A leucine on one of the target's helices lay within reach of all three complementarity-determining regions (CDRs) of the starting nanobody. The target was a sigma-70 family RNA polymerase sigma factor from Candidatus Phytoplasma stylosanthis, or possibly one domain of it. All structures and binding outcomes described here were computed, and none was measured experimentally.

Target sequence: MIKKAFLKKAKTRETEKLLTLFLKDKKNLKLRDKIIKNYEEFVWKMVHSFQYYPKVIEKQDLFQEGILGLPKVLHKYEDIRYSFLNYAIDIIKSNLRELIRKCHIP

Starting nanobody: QVQLQESGGGLVQPGGSLRLSCAASGSTIRFHDVGWYRQAPGKQREPVAISTIRGETTYAEPVKGRFTISRDNAQNKVYLQMNSLKPEDTAVYYCWLKDEFTGQESWGQGTQVTVSS

Structure prediction before any mutation:
């Protein structure tokens, strides 16, 4: 319990440092991928919160669509004063809803 | 700074099979279209098989039904299974990645495939 909370908080601080560095060097794909890796657990939590979707869609499909939203947001993200996560949530939700919509064939 | 290393090429008889592998480093292939191109002597490099970041695949007409591209995002590898090989498949095969979000392309050094009796 305490060990998991500590690791989670440490990743958040690491990720904020990485975001600051990325804003200075947006061509650094290794840095981009590291930031996105640190958000994978959050994307999984969002996927698990979706309860109503077609059976043909597996949770891994939803996860992949969600994670694909993050590079898009990162390359548009310019100001550390605004929460990256708030921008990312909207894009992740949009991607998940779009996948679900495409698979709802009447 | 994506680096690609192909392997699995060689000499094979007509009708044989080969499996090419491409190991990527420097970035995850998850955010890339991935593919294989080939170049025969005196010819232009041409696309052979492409897999998009969403898993849609396209194949050059001469290889449809014989070649299969696949990717392993977890191991950061791209594969090309080549069956029913013909002499006209003889070429240097290149692994290719394109970052969907930046447009940056990356190429391997190539691996020789020779189909001959």
């Amino acid at each position: 319990m305490i060990k998991k909370a500590f690791l989670k908080k440490a990743k958040t601080r690491e990720t904020e440092k990485l975001l600051t560095l990325f804003l200075k060097d947006k061509k650094n794909l290794k840095l981009r991928d590291k930031i996105i890796k640190n958000y994978e657990e959050f994307v999984w939590k969002m996927v698990h919160s979706f309860q109503y979707y077609p059976k043909v869609i597996e949770k891994q499909d939803l996860f992949q669509e969600g994670i694909l939203g993050l590079p898009k947001v990162l390359h548009k993200y310019e100001d550390i004063r605004y929460s990256f996560l708030n921008y990312a949530i909207d894009i992740i939700k949009s991607n998940l809803r779009e996948l679900i919509r495409k698979c709802h064939i009447p | 700074q994506v680096q690609l290393q192909e392997s699995g090429g060689g000499l094979v008889q007509p009708g044989g099979s080969l499996r090419l592998s491409c190991a990527a480093s420097g970035s995850t292939i998850r955010f890339h279209d991935v593919g294989w191109y080939r170049q025969a002597p005196g010819k232009q490099r041409e696309p052979v098989a492409i897999s998009t970041i969403r898993g849609e695949t396209t194949y050059a007409e001469p290889v449809k039904g014989r070649f299969t591209i696949s990717r392993d995002n977890a191991q950061n590898k791209v594969y090309l299974q080549m069956n029913s090989l013909k002499p006209e498949d003889t070429a240097v095969y290149y692994c290719w990645l394109k970052d969907e979000f930046t447009g940056q392309e990356s190429w391997g050094q190539g691996t020789q495939v020779t189909v001959s009796s």

Residues were numbered sequentially along each chain, without an antibody scheme. The leucine, target Leu68, was touched by Phe31 of CDR1, Ile53 and Arg54 of CDR2, and Phe101 of CDR3. Around this contact, binder Arg30, Arg54 and Asp99 formed salt bridges with target Glu40, Glu65 and Arg32, respectively. Every substitution was made in the nanobody, and each mutant was built from and compared with the incumbent, the best design up to that point.

The first mutant, Ser27→Arg, replaced a CDR1 serine that rested on target Leu29 and hydrogen-bonded to Asp33. Predicted binding was far weaker. The arginine lay against target Leu29 and Lys30 without the bond to Asp33, while binder Arg30 traded its salt bridge for hydrogen bonds to target Gln64. Losing a short polar contact and placing a positive charge beside a lysine may both have been costly.

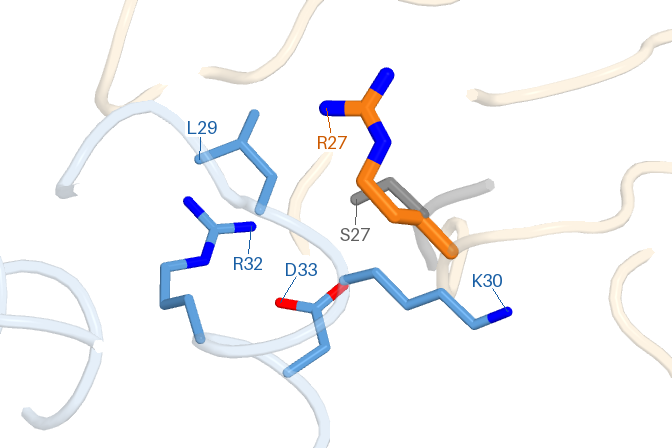
Ser27→Arg near target Leu29, Lys30 and Asp33, with the old side chain in gray, the new one in orange and target residues in blue. Only one of the repeated predictions is pictured each time, with dashes for its possible hydrogen bonds; the text follows the consensus of the predictions, so the two can differ.

Phe101→Leu/Thr102→Asn altered CDR3, where the phenylalanine packed against target Leu68, Pro71 and Lys72 and the threonine grazed Leu29, Arg32 and His75. This mutant ranked worse. The leucine kept target Pro71 and Lys72 and reached His75 but left Leu68, and the asparagine found no stable partner. The smaller side chain at 101 perhaps covered the helix less well.

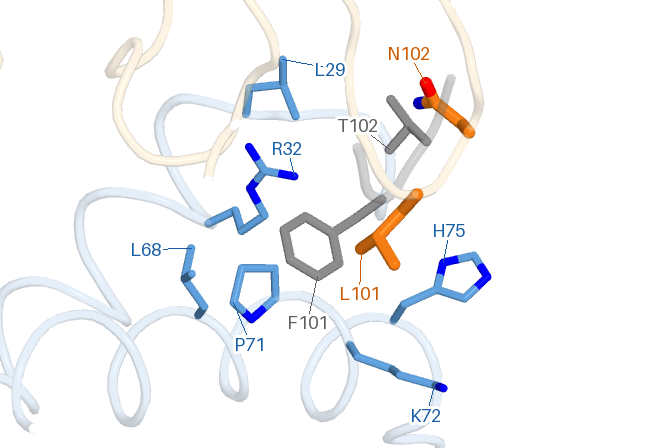
Phe101→Leu/Thr102→Asn with target Leu68, Pro71, Lys72 and His75.

In Gly26→Arg/Phe31→Tyr, the glycine had only brushed target Leu29 and Lys30, whereas the phenylalanine had nestled among Arg32, Asp33, Ile36, Ile67, Leu68 and Pro71. The result was a predicted loss. The tyrosine no longer touched target Asp33 or Ile67, the arginine scarcely met Lys30, and binder Arg30 again lost its salt bridge. A hydroxyl may have suited this largely nonpolar pocket poorly, although the added charge could also have been responsible.

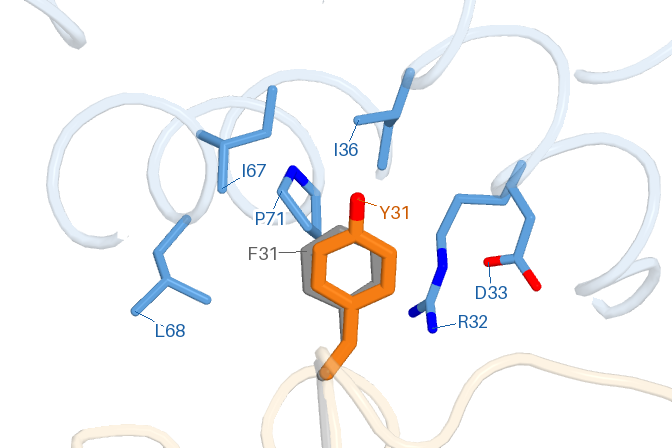
Phe31→Tyr among target Ile36, Ile67, Leu68 and Pro71.

Gly26→Leu/Ser27→Met changed the same glycine along with the serine bonded to target Asp33. The pair was computed to be unfavorable. The leucine packed on target Lys30, but the methionine made only glancing contact with Asp33. New hydrogen bonds from binder Arg30 and the Ile53 backbone to target Gln64 apparently did not make up for the serine's lost contacts.

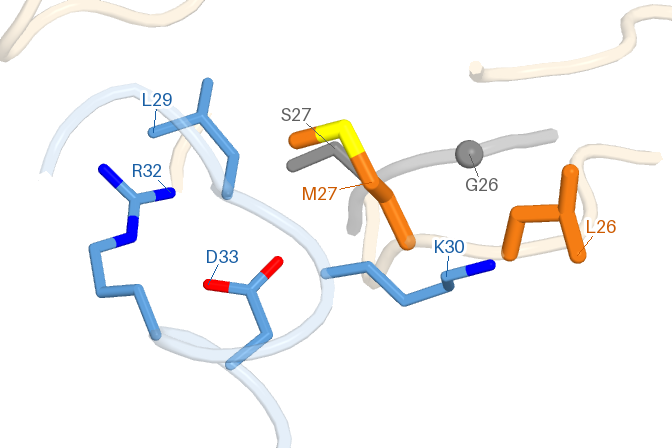
Gly26→Leu/Ser27→Met beside target Leu29, Lys30 and Asp33.

Phe101→Leu was next made alone, removing the ring that spanned target Leu68, Pro71 and Lys72. It was predicted to bind worse. The leucine touched target Lys72 and His75, having left both Leu68 and Pro71. This substitution was thus sufficient for a loss, probably because a branched side chain could not cover the same stretch as a flat ring.

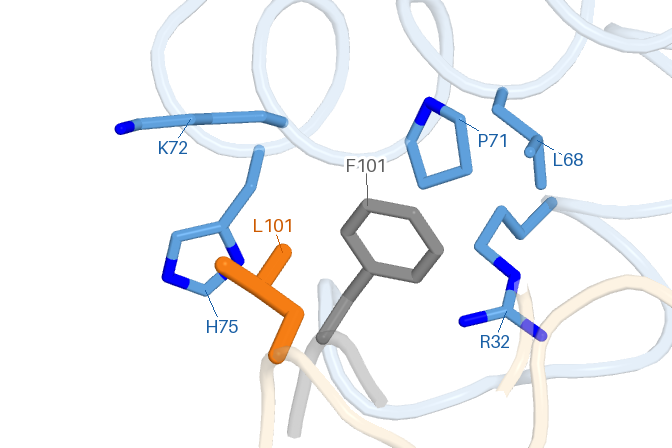
Phe101→Leu alongside target Leu68, Pro71, Lys72 and His75.

Ser27→Thr/Phe31→Pro altered both the serine bonded to target Asp33 and the ring seated between Ile36 and Leu68. A large predicted loss followed, and the nanobody could not be placed reliably. Proline would be expected to leave the pocket mostly empty and constrain the loop, but its effect was not separated from that of the threonine.

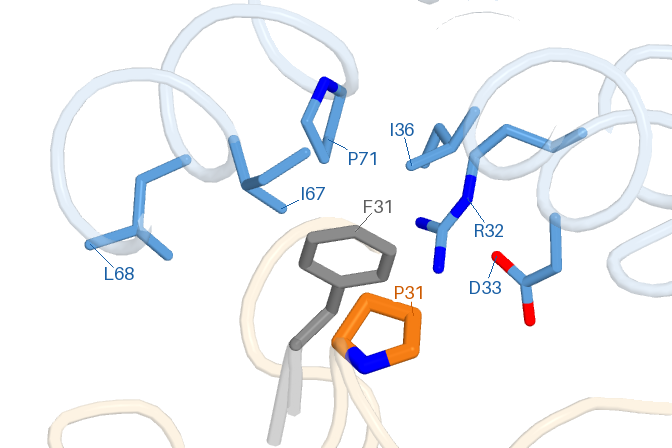
Phe31→Pro at the pocket lined by target Ile36, Ile67, Leu68 and Pro71.

Phe31→Gly removed the side chain from that pocket altogether. The mutant ranked far worse, with no dependable binding geometry. As the only change, it suggested that burial of the ring against target Ile36, Ile67, Leu68 and Pro71 anchored the complex, though glycine may also have loosened CDR1.

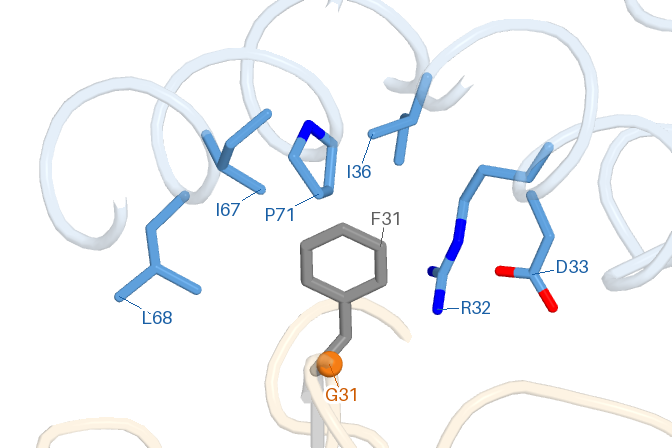
Phe31→Gly facing target Ile36, Ile67, Leu68 and Pro71.

Thr28→Asn concerned a CDR1 residue that both packed on target Asp33 and hydrogen-bonded to it through the backbone. Predicted binding was essentially unchanged, and the incumbent was retained. The asparagine lost the packing but kept the backbone bond, which may explain the tolerance. Binder Arg30 gave up its salt bridge here too, hinting that this pairing contributed little.

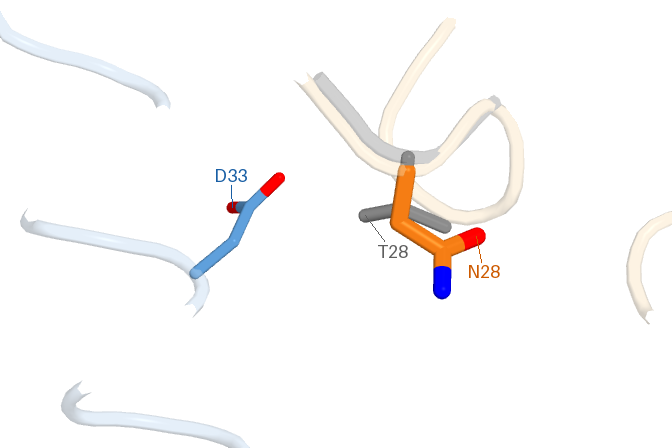
Thr28→Asn next to target Asp33.

Arg30→Lys/Phe31→Trp replaced the arginine that paired with target Glu40 and lay on Gln64, together with the pocket phenylalanine. The mutant ranked about level with the incumbent and was not adopted. The lysine hardly reached target Glu40, while the tryptophan packed on Ile36, Ile67 and Leu68. A larger aromatic ring therefore seemed acceptable, at least beside this lysine.

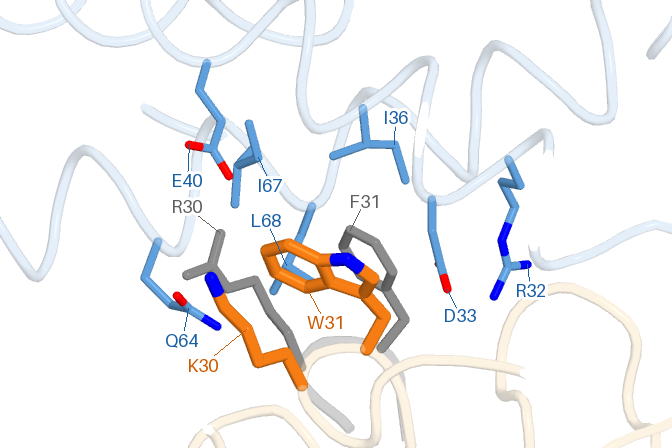
Arg30→Lys/Phe31→Trp with target Ile36, Glu40, Ile67 and Leu68.

Asp99→Leu/Phe101→Tyr changed the CDR3 partner of target Arg32 and the ring lying on Leu68, Pro71 and Lys72. This combination was computed to be highly unfavorable, and its position on the target was uncertain. Leucine could not form the salt bridge, a plausible cause, but this mutant alone could not apportion the loss.

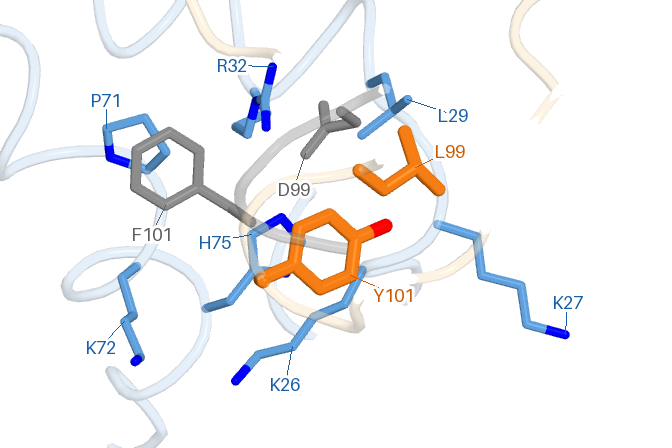
Asp99→Leu/Phe101→Tyr near target Arg32, Pro71 and Lys72.

Asp99→Ile removed the carboxylate facing target Arg32 and changed nothing else. Predicted binding was much weaker, and no trustworthy complex emerged. The arginine probably needed an acidic partner, a role that a hydrocarbon side chain could not fill.

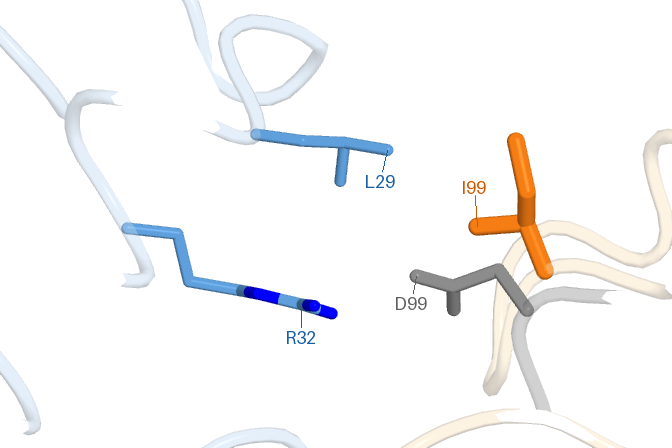
Asp99→Ile opposite target Leu29 and Arg32.

Arg30→Phe/Thr102→Ile exchanged the arginine that contacted target Glu40 and Gln64, and the threonine that skimmed Leu29, Arg32 and His75. It gave a predicted gain and became the incumbent. The new ring packed on target Gln64, Ile67 and Leu68, while the isoleucine only brushed Lys26, Lys27 and Leu29. Extending the nonpolar contact beside binder Phe31 probably outweighed the lost salt bridge, although neither substitution was tested alone.

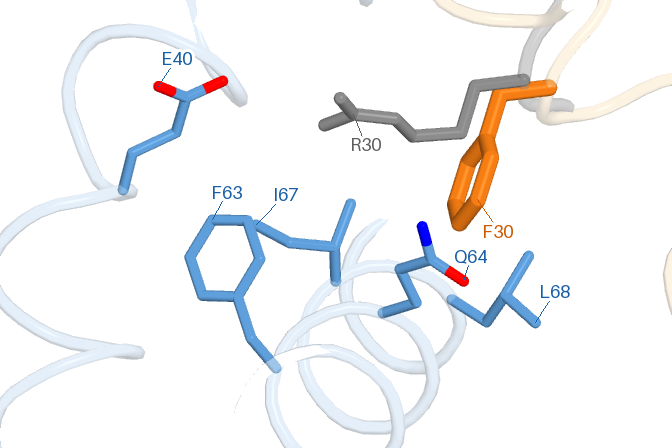
Arg30→Phe with target Glu40, Gln64, Ile67 and Leu68.

On this background, Phe31→Ile/Ile102→Thr replaced the ring now packed on target Ile36, Ile67, Leu68 and Pro71, and reverted the lightly engaged isoleucine. The mutant was predicted to bind far worse and had no well-defined placement. Nonpolar character alone may not have sufficed at 31, though the reversion could have contributed.

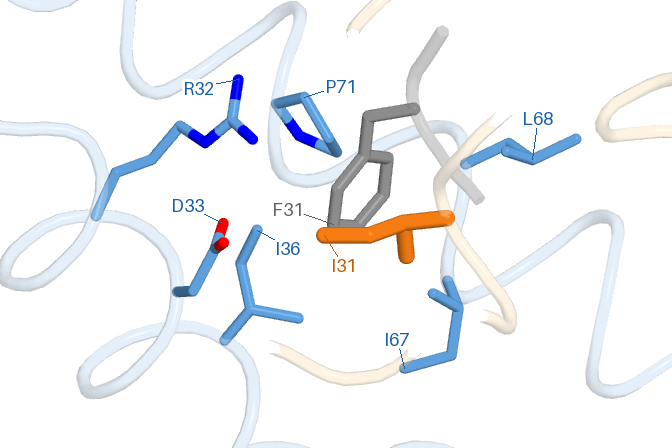
Phe31→Ile among target Ile36, Ile67, Leu68 and Pro71.

Phe31→Asp put a carboxylate in place of the ring that occupied the same pocket. The predicted loss was large, and the modelled arrangement was unreliable. Besides forfeiting the packing, aspartate would have brought a charge into nonpolar surroundings close to the like-charged target Asp33.

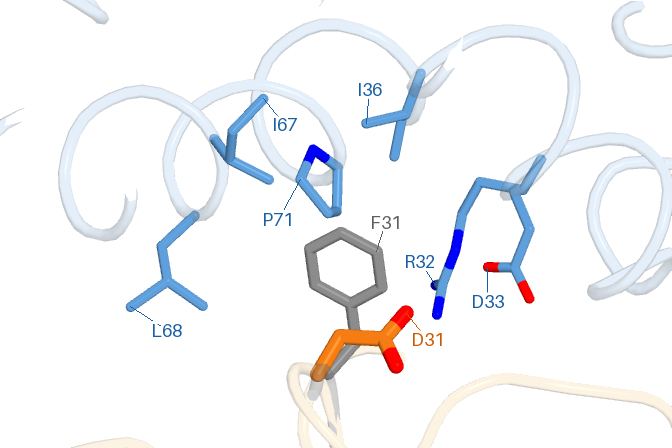
Phe31→Asp, laid onto the earlier design's pose, with target Asp33, Ile36, Ile67 and Leu68.

Thr28→Val/Asp99→Tyr altered the residues that engaged target Asp33 and Arg32, respectively. It ranked far below the incumbent, without a credible docked structure. The result agreed with the other replacements of binder Asp99, all of which removed its charge, but the valine's share remained unknown.

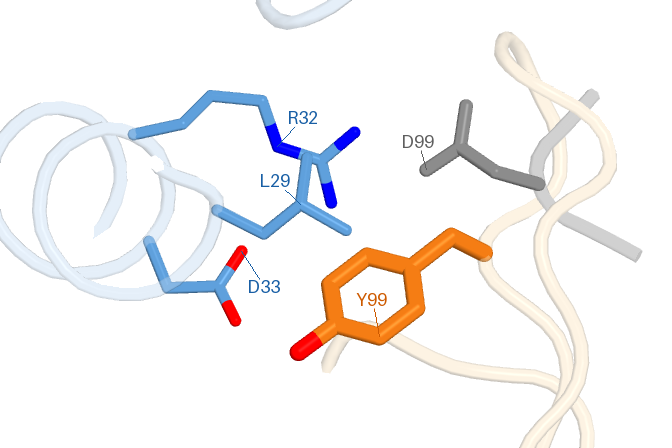
Asp99→Tyr beside target Leu29, Arg32 and Asp33.

Phe101→Tyr added a hydroxyl to the ring that, in the incumbent, lay on target Pro71 and Lys72. Predicted binding was stronger, and the substitution was carried forward. The tyrosine preserved both contacts and gained a hydrogen bond to the backbone of target Leu68, the likely source of the improvement. In hindsight, the loss with Asp99→Leu/Phe101→Tyr probably arose at position 99.

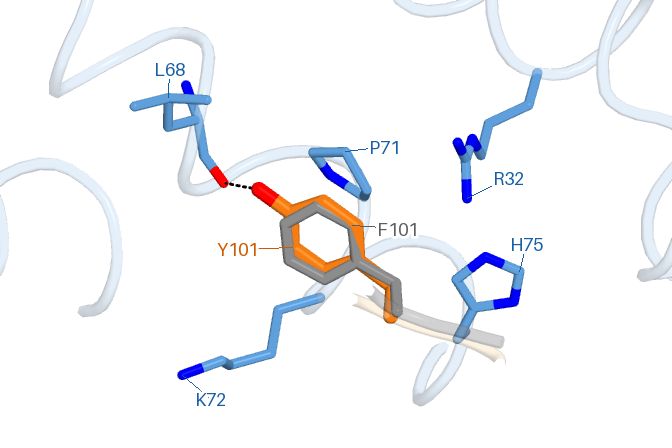
Phe101→Tyr with target Leu68, Pro71 and Lys72.

Ile53→Leu/Glu100→Gly changed a CDR2 residue resting on target Leu68 and a CDR3 glutamate with no persistent target contact. The pair was computed to be favorable and became the incumbent. The leucine still packed on target Leu68, the glycine stayed clear of the target, and binder Asp99 gained contact with target Leu29. These small differences did not clearly explain the gain.

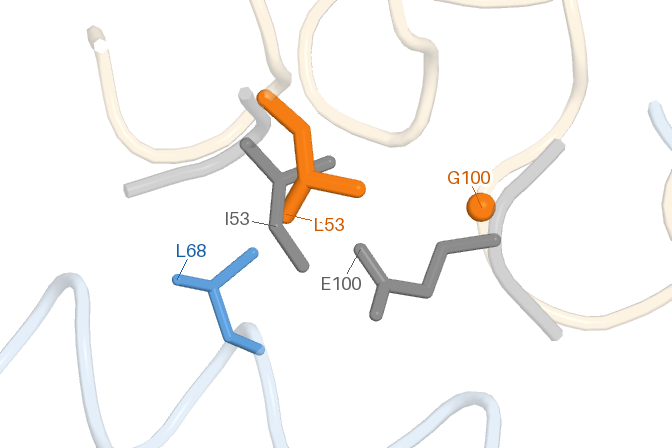
Ile53→Leu/Glu100→Gly with target Leu68.

Leu53→Phe/Tyr101→Met replaced the leucine packed on target Leu68 and the tyrosine bonded to that residue's backbone. This mutant ranked far worse. The phenylalanine made only marginal contact with target Leu68, and the methionine lay on Pro71, Lys72 and His75 without the hydrogen bond. Binder Ile102 also shifted from target His75 to Lys27. Loosening the hold on Leu68 from both loops was a plausible reason.

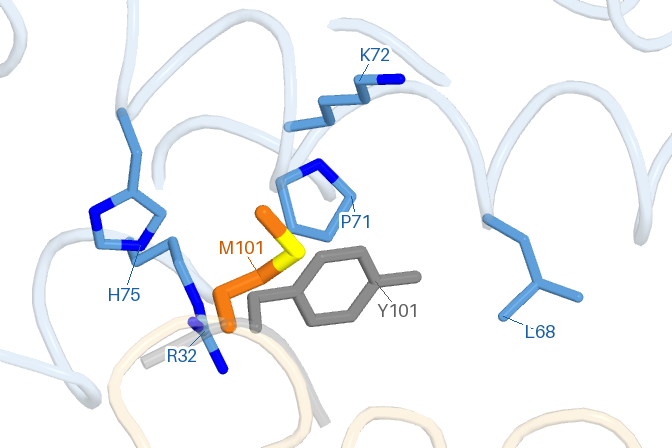
Tyr101→Met alongside target Leu68, Pro71, Lys72 and His75.

The best design overall therefore carried Arg30→Phe/Ile53→Leu/Glu100→Gly/Phe101→Tyr/Thr102→Ile. It was predicted to bind far better than the starting nanobody, and its interface was modelled with confidence.

Final nanobody: QVQLQESGGGLVQPGGSLRLSCAASGSTIFFHDVGWYRQAPGKQREPVAISTLRGETTYAEPVKGRFTISRDNAQNKVYLQMNSLKPEDTAVYYCWLKDGYIGQESWGQGTQVTVSS

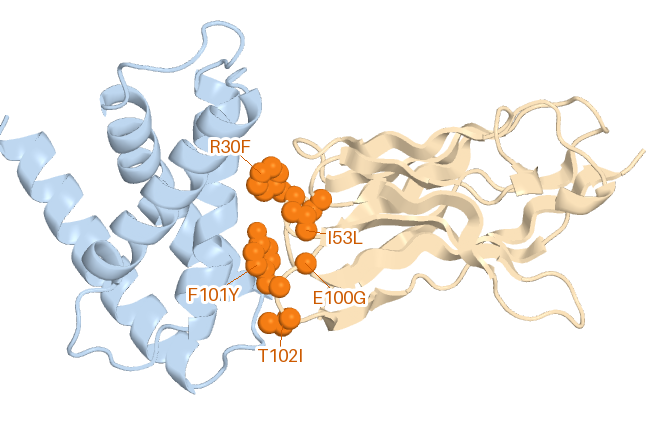
The final complex, with the target in pale blue, the binder in pale orange and the side chains that differ from the start as orange spheres.

Taken together, the predictions favored aromatic coverage of the nonpolar surface formed by target Ile36, Ile67, Leu68 and Pro71. Binder position 31 called for a large ring, with phenylalanine retained and tryptophan tolerated in one pairing. Tyrosine at 101 was preferred, combining packing on target Pro71 and Lys72 with a bond to the Leu68 backbone. Phenylalanine at 30 and leucine at 53 added to this coverage, though each was favored only as part of a pair, as were glycine at 100 and isoleucine at 102.

Around that core, the predictions favored keeping binder Asp99 opposite target Arg32, and binder Ser27 and the backbone of position 28 bonded to target Asp33. The salt bridge to target Glu40 appeared dispensable, while that from binder Arg54 to target Glu65 persisted untested. The changes to avoid, on this computed evidence, were nonaromatic residues at 31 or 101, loss of the acid at 99, and long side chains at 27.